# Fitting a nanobody to a HicB-like antitoxin

How does a binder engage a strand and an acidic helix at once? Strands offer backbone groups that demand precise hydrogen-bond geometry, while this helix mixes small nonpolar side chains with carboxylates that are costly to remove from water. That is the problem posed by our target, a bacterial protein containing a HicB-like antitoxin domain. All structures and outcomes here come from computation, not laboratory measurement.

Target sequence: MKQRRDIKHFRDLDVYGLAFNLLQLIKGIFMRRKHFPVIVEQDDDGIFIVTCPVFKGCHSYGHTIDEAMENIKEAIGACLDEDITEFDGYTQFVGVRDVEIAV

Starting nanobody: QVQLQESGGGLVQPGGSLRLSCAASGFTSDTGAMSWVRQAPGEGREWVSSILLPIGRTYYADSVKGRFTIARDNVKNTLYLLMDSLKSDDTAVYYCARSEYGASYAKFQYWGQGTQVTVSS

This is the structural model for those sequences.
């Protein structure tokens, strides 16, 4: 039996795709926002390490997830201010999934 | 006030090794990232490696993984890039750079003047 919060996690179910589409509509009505994938890891000391794979070399950290996310947001913002196009530019972000494998 | 000074470049044969150094001075904060970025003739800048400050987490571009090692001496406030198994494609000017936003390639606030690495037979 899986211990899951699938329905709460946009990454784990088709709900993420539906929520993404709704967010795009809201941006057209109220404000423009862009979404970037962020990979979150935690090291042995409890530090949260964050990476935005859209930009090469875009990494940061924080002592809490909220701090790490604020720091990577500033790094991503800097990349956008410089008008950097380091990726192929033709793929669309759909979502991230994690999978559980019995070993 | 803030200064980054690279050294250790030179001419080396394929398969050889070099150690680059970057002496840092004038920094009062120990947060953000330090990085190596290289630029080959006629090409854009290429991120090589970063170390997050002060935690010491390191990252490498796929093109240099397993061959290059980034390290920092906190006592000397010096950043190193140990380069092994050098190839002709590694020929470039290597820059030391620092950013307060983490290792963001696009917005390093401080740059060194660069050191030339030439890999040639």
């Amino acid at each position: 039996m899986k211990q899951r919060r699938d329905i709460k996690h946009f990454r784990d179910l088709d709900v993420y795709g539906l929520a993404f589409n709704l967010l795009q509509l809201i941006k057209g009505i109220f404000m423009r926002r862009k979404h970037f994938p962020v990979i979150v890891e935690q090291d042995d000391d409890g530090i949260f390490i964050v990476t935005c794979p859209v930009f090469k070399g875009c990494h940061s950290y924080g002592h809490t997830i909220d701090e790490a996310m604020e720091n990577i947001k500033e790094a991503i913002g800097a990349c956008l201010d410089e008008d950097i196009t380091e990726f192929d530019g033709y793929t669309q972000f759909v979502g991230v999934r994690d999978v559980e494998i019995a070993v | 006030q803030v200064q980054l000074q690279e050294s250790g470049g030179g001419l080396v044969q394929p398969g050889g090794s070099l150690r680059l150094s970057c002496a840092a001075s004038g920094f009062t904060s120990d947060t953000g990232a330090m990085s190596w970025v290289r630029q080959a003739p006629g090409e854009g800048r290429e991120w090589v490696s970063s170390i997050l400050l002060p935690i010491g987490r390191t990252y490498y571009a796929d093109s240099v993984k397993g061959r290059f090692t980034i390290a920092r001496d906190n006592v000397k406030n010096t950043l190193y890039l140990l380069m092994d198994s050098l190839k002709s494609d590694d020929t470039a000017v290597y820059y030391c750079a620092r950013s307060e936003y983490g290792a963001s390639y696009a917005k390093f606030q401080y740059w060194g003047q660069g050191t030339q690495v030439t890999v040639s037979s």

Numbering runs sequentially along each chain and follows no antibody convention. Initially, the binder's CDR2 loop lies against the target's strands around I49, H59 and Y61, while CDR3 reaches from H59 to the helix spanning E74 to E82. Each step makes replacements in the binder and is compared with the parent, the best design so far.

## Step 1: Y59R + S104G

What happens when a CDR2 tyrosine becomes arginine and a CDR3 serine becomes glycine?

Prediction: Computed binding goes down, and the parent stays. In the parent, Y59 rests against target H59, and S104 touches target A75 and hydrogen-bonds to its backbone. The variant cannot be placed reliably on the target. Losing either the ring or the hydroxyl could matter, but their effects cannot be separated.

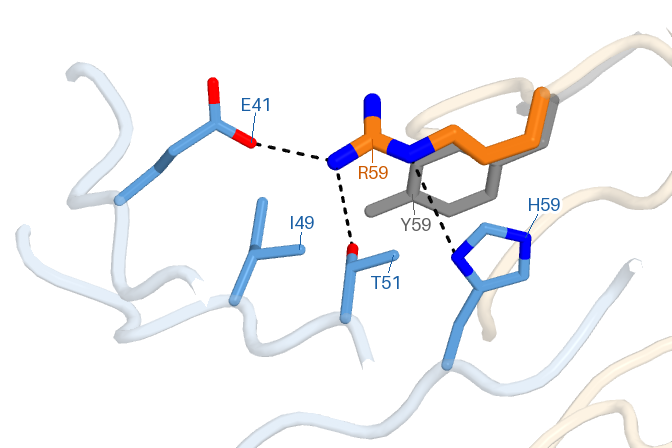
Y59R near target E41, I49 and H59, with the old side chain gray, the new one orange and target residues blue. Each close-up shows one of several predicted models, with close polar atoms joined by dashes; some don't hold up in repeat predictions, and the text doesn't count them.

## Step 2: A106T

How does CDR3 respond when alanine gives way to the larger, polar threonine?

Prediction: Predicted affinity increases, and A106T is carried forward. Alanine sits against target C79 and E82, whereas threonine hydrogen-bonds to E82. A hydroxyl suits a carboxylate, which plausibly explains the gain. Elsewhere, binder Y101 gains contact with target A78, and binder S104 loses its hydrogen bond to target A75.

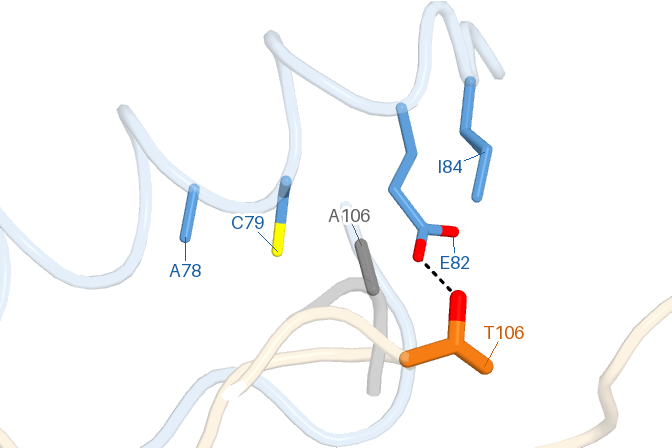
A106T beside target A78, C79 and E82.

## Step 3: P54S + S104G

What follows if both loops become more flexible, CDR2 losing a proline and CDR3 gaining a glycine?

Prediction: Predicted binding is much weaker. The parent's P54 only grazes target Y61, while S104 pairs its backbone with target G57 and lies against A75. No dependable arrangement emerges for the variant. Looser loops may be harder to hold in place, but although S104G also appears in step 1, neither step isolates it.

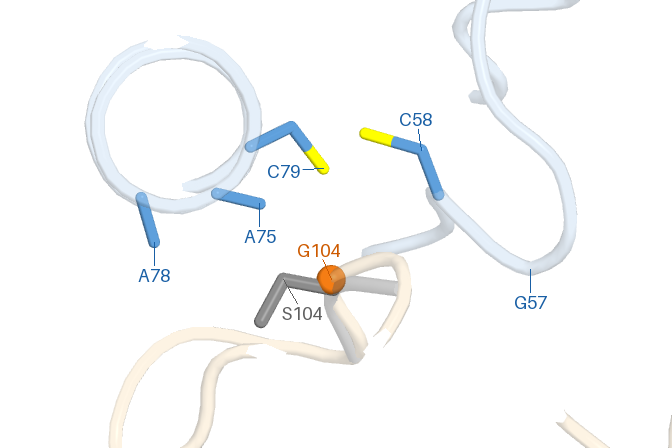
S104G with target G57, C58 and A75.

## Step 4: K107G

Does it matter if this CDR3 lysine loses its entire side chain?

Prediction: The variant is a poorer predicted binder. K107 lies along target A78, D81 and E82, forming a salt bridge to D81 and a backbone hydrogen bond to E82. Glycine merely brushes target A78 and C79. In this parent, the long, positive side chain appears to suit the acidic helix.

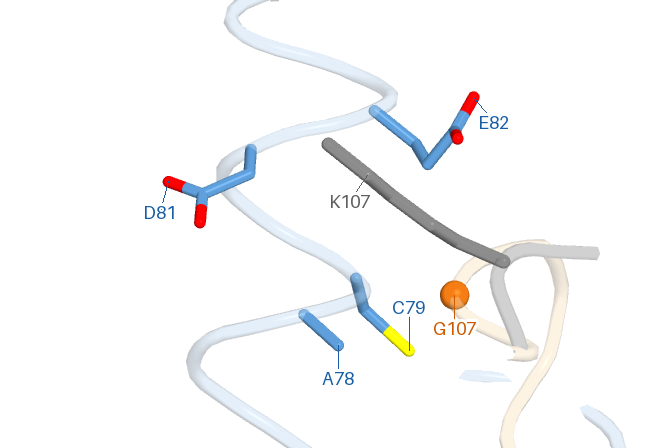
K107G next to target A78, D81 and E82.

## Step 5: E100H

Suppose a CDR3 glutamate becomes histidine: which way does the design move?

Prediction: Predicted affinity decreases. E100 has no lasting contact with the target, and histidine only just reaches target E74. Removing a negative charge near an acidic helix might seem helpful, and the contacts do not explain the loss.

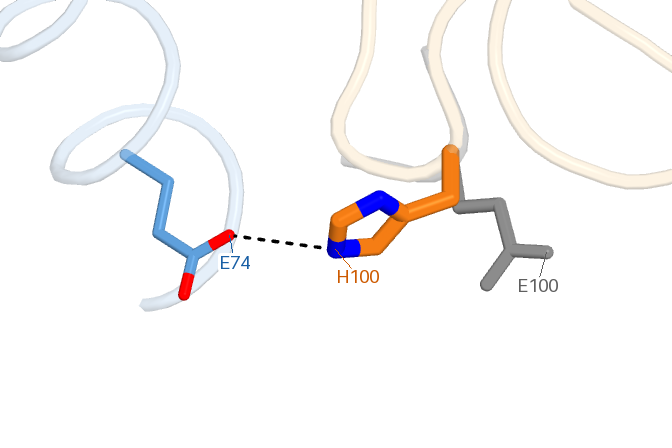
E100H and target E74.

## Step 6: Y105W

What does exchanging one aromatic residue for another do in CDR3?

Prediction: Computed binding drops steeply. Y105 leans on target K56, in the loop leading into the strand, but the tryptophan variant has no trustworthy placement. Its larger ring system may crowd the place where the two backbones meet.

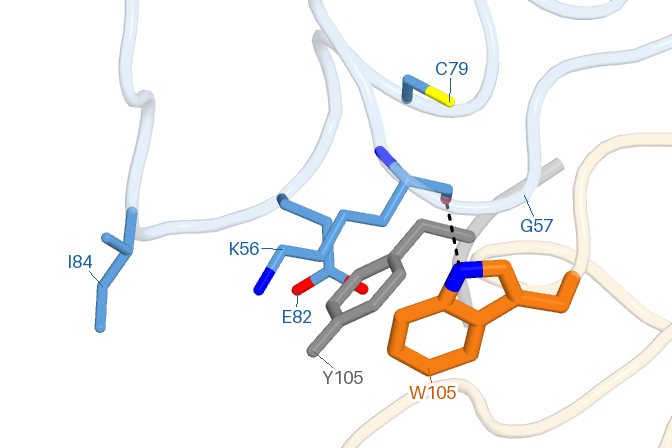
Y105W near target K56, G57 and C79.

## Step 7: Y59W + Y101A

What if one tyrosine grows to tryptophan in CDR2 while another shrinks to alanine in CDR3?

Prediction: This is a far poorer predicted binder. In the parent, Y59 meets target H59, while Y101 covers target E74, A75 and A78 and makes a backbone hydrogen bond to S60. The variant's position is too uncertain to assign contacts. Crowding at the strand, lost packing at the helix, or both could be responsible.

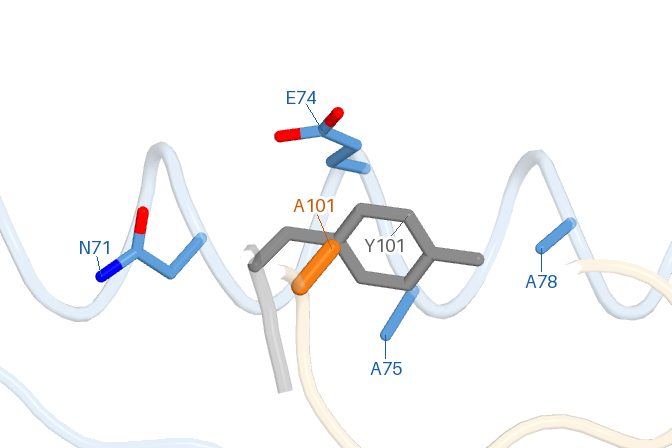
Y101A with target N71, E74, A75 and A78.

## Step 8: Y101I

How does a branched, aliphatic side chain compare with that CDR3 tyrosine?

Prediction: Predicted binding is weaker. Isoleucine touches target N71 in place of the tyrosine's partners E74, A75, A78 and S60. Binder S104 also loses its backbone bond to target G57, and binder Y105 leaves target K56. The broad ring probably helps seat the whole loop in a way that hydrophobicity alone does not.

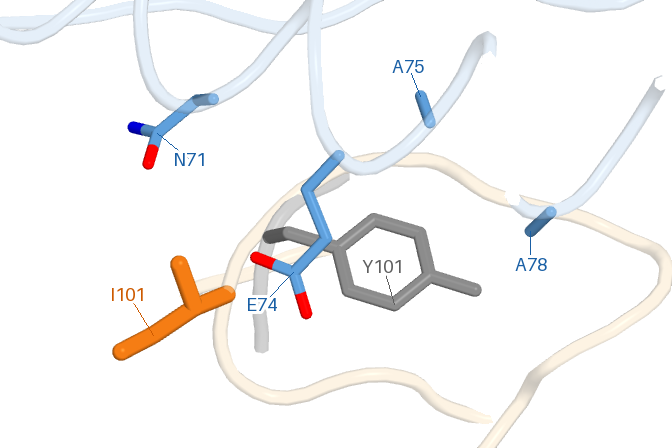
Y101I beside target N71, E74, A75 and A78.

## Step 9: R57H + E100H

What comes of putting histidine in place of both a CDR2 arginine and the CDR3 glutamate?

Prediction: Computed binding goes up, and both replacements enter the parent. R57 only skims target E41 and I49, whereas H57 hydrogen-bonds to target D43 and rests on I49. Position 100 has no persistent contact before or after. Since E100H alone fares worse in step 5, R57H is the likely source of the gain, its compact ring offering polar bonding and packing together.

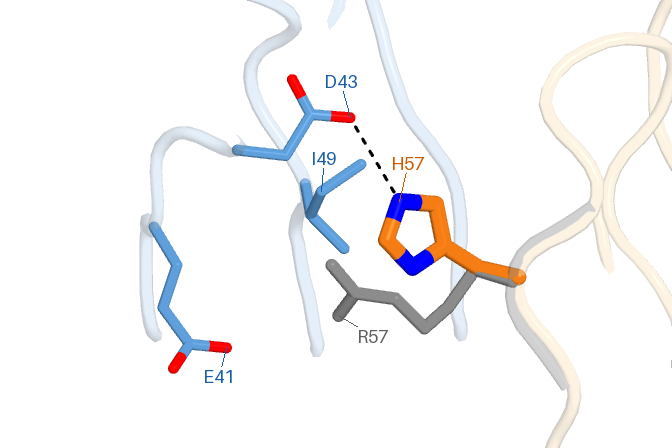
R57H among target E41, D43 and I49.

## Step 10: T106A

With the histidines in place, what does returning this CDR3 threonine to alanine do?

Prediction: Predicted affinity falls. Alanine again touches target C79 and E82 but cannot keep the hydrogen bond to E82, and binder Y101 loses contact with target A75. This mirrors step 2 and supports the inference that the hydroxyl is useful.

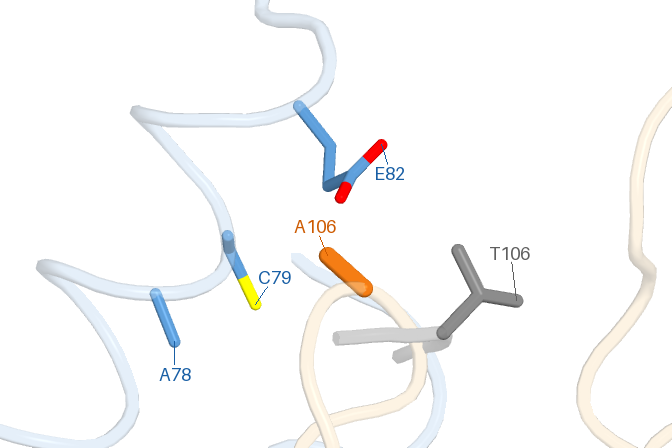
T106A near target A78, C79 and E82.

## Step 11: Y101G

How does the design fare with no side chain at CDR3 position 101?

Prediction: Predicted binding weakens greatly. Tyrosine lies on target E74 and A75 and bonds through its backbone to S60, while glycine keeps no regular contact. Binder Y105 also loses target K56. Glycine still has a backbone, so the missing bond suggests that the ring helps position the main chain.

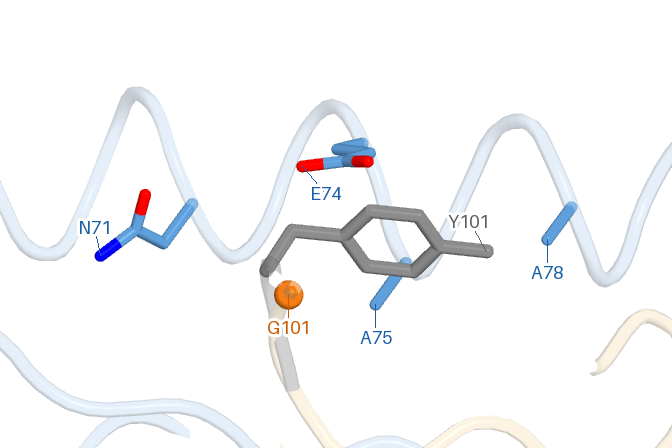
Y101G with target N71, E74, A75 and A78.

## Step 12: Y105G

And what does the same replacement do farther along CDR3?

Prediction: The variant is a better predicted binder and becomes the parent. Tyrosine's packing against target K56 gives way to a hydrogen bond between the backbones of binder G105 and target G57. Glycine's small size and conformational freedom may allow a closer approach, a reading that also fits the poor result with tryptophan.

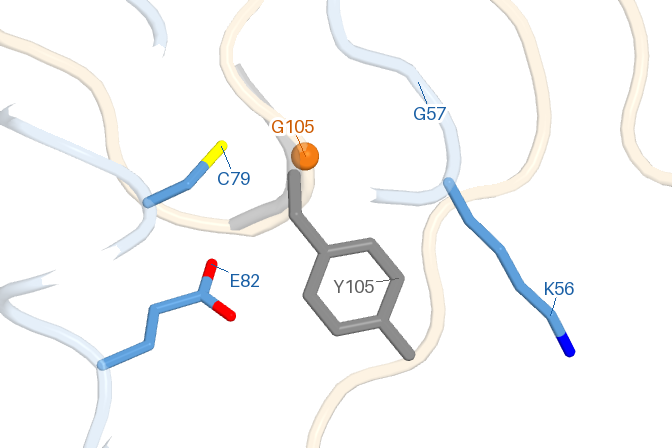
Y105G beside target K56, G57 and C79.

## Step 13: G32V + G102Y

What happens when glycines gain side chains, valine in CDR1 and tyrosine in CDR3?

Prediction: Computed binding goes down sharply. G32 lightly touches target Y61, and G102 skirts target H59 and S60. Afterwards, V32 has no stable partner, while Y102 presses against target G57 and H59. These contacts alone do not explain so large a loss, though either glycine may permit a loop shape that larger residues disturb.

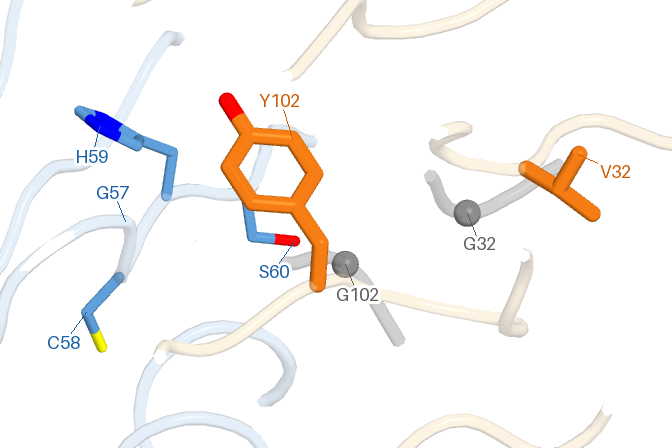
G102Y and G32V, with target G57, C58, H59 and S60.

## Step 14: L52P + S104I

What is the effect of proline for leucine in CDR2, together with isoleucine for serine in CDR3?

Prediction: Predicted affinity decreases by a wide margin. The parent's L52 spans target H59, S60 and Y61, and S104 contacts target A75 while pairing with the backbone of G57. The variant settles into no convincing complex. Proline could distort CDR2 and isoleucine could crowd the space between strand and helix, but neither is tested alone.

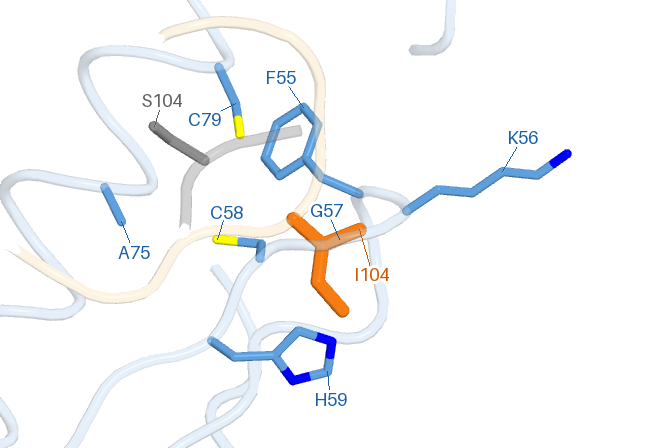
S104I laid onto the parent's pose, near target G57, C58, A75 and C79.

## Step 15: H57R + K107G

Where does the design stand if arginine returns to CDR2 and the CDR3 lysine becomes glycine?

Prediction: Computed binding is essentially unchanged, and the parent stays. Position 57 trades its contacts with target D43 and I49 for a salt bridge to E41. Position 107 goes from packing against target A78 and E82 to scarcely reaching them. Binder T106 loses its bond to target E82, while binder Y101 gains target A78. Steps 4 and 9 would suggest a loss, so the new contacts may compensate, or lysine may matter less in this parent.

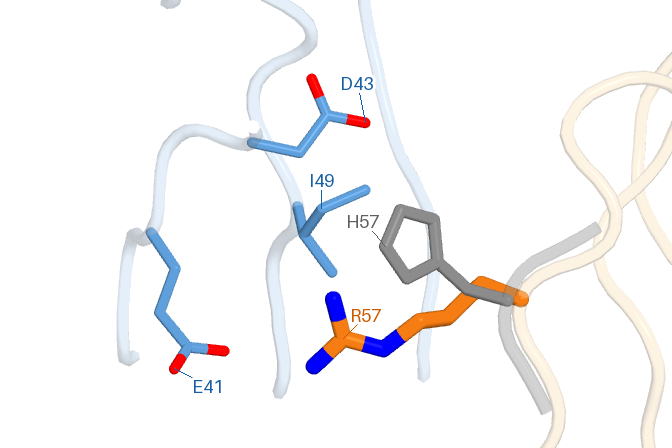
H57R next to target E41, D43 and I49.

## Step 16: Y101G + K107G

What if the CDR3 tyrosine and lysine both become glycine?

Prediction: Predicted binding is weaker, so the parent is kept. Position 101 loses target S60, E74 and A75, and position 107 retains only a faint touch on A78 and E82. Target E82 loses its bond to binder T106 but gains a salt bridge with R45 of the binder's framework. That bridge may explain why the decline is milder than in step 11, although the parents also differ.

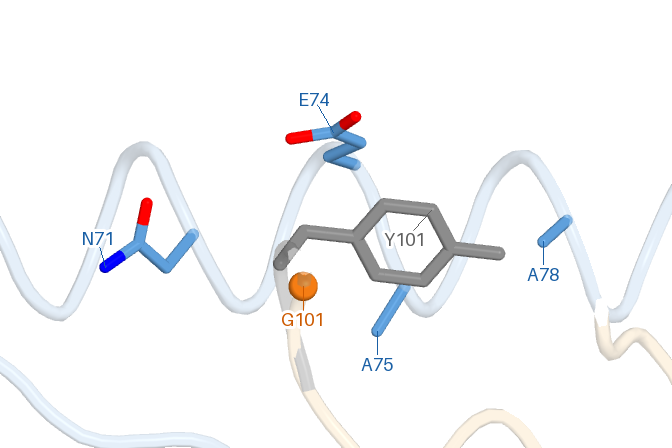
Y101G near target N71, E74, A75 and A78.

## What this target wants from a binder

The best design in the series comes from step 12. It carries R57H + E100H + Y105G + A106T, has a confidently modelled interface, and is a far better predicted binder than the start.

Final sequence: QVQLQESGGGLVQPGGSLRLSCAASGFTSDTGAMSWVRQAPGEGREWVSSILLPIGHTYYADSVKGRFTIARDNVKNTLYLLMDSLKSDDTAVYYCARSHYGASGTKFQYWGQGTQVTVSS

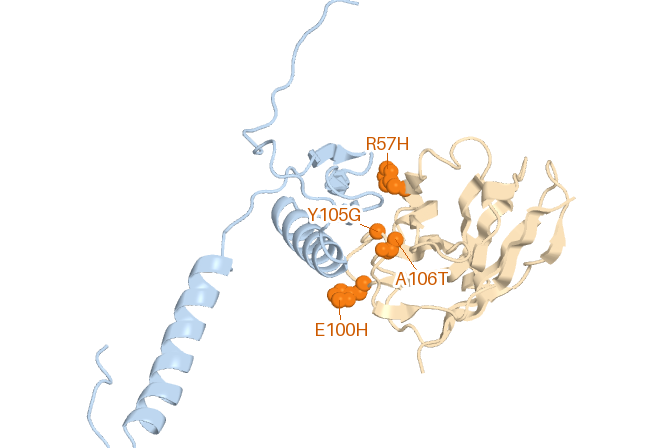
The whole final complex, with the target pale blue, the binder pale orange and side chains that differ from the start as orange spheres.

Along the target's strands and adjoining loop, the predictions favor backbone pairing surrounded by nonpolar packing. Binder A103 pairs with target H59, binder S104 and G105 pair with target G57, and the backbone of binder L53 bonds to target Y61. The binder's W47, L52, I55 and Y59 pack around these bonds. Histidine at binder position 57 suits target D43 and I49, though arginine may be a workable alternative.

Along the helix, they favor an aromatic ring at binder position 101 against target E74 and A75, and a small hydrogen-bond donor at 106 for target E82. Lysine at binder position 107 helps in at least one setting, while H100 is carried along with no evidence of a benefit of its own.

The predictions argue against removing the ring at binder position 101 or adding bulk at 105. They also disfavor the combinations that alter binder S104 or Y59, or fill in G32 and G102, although those paired replacements leave each residue's share uncertain.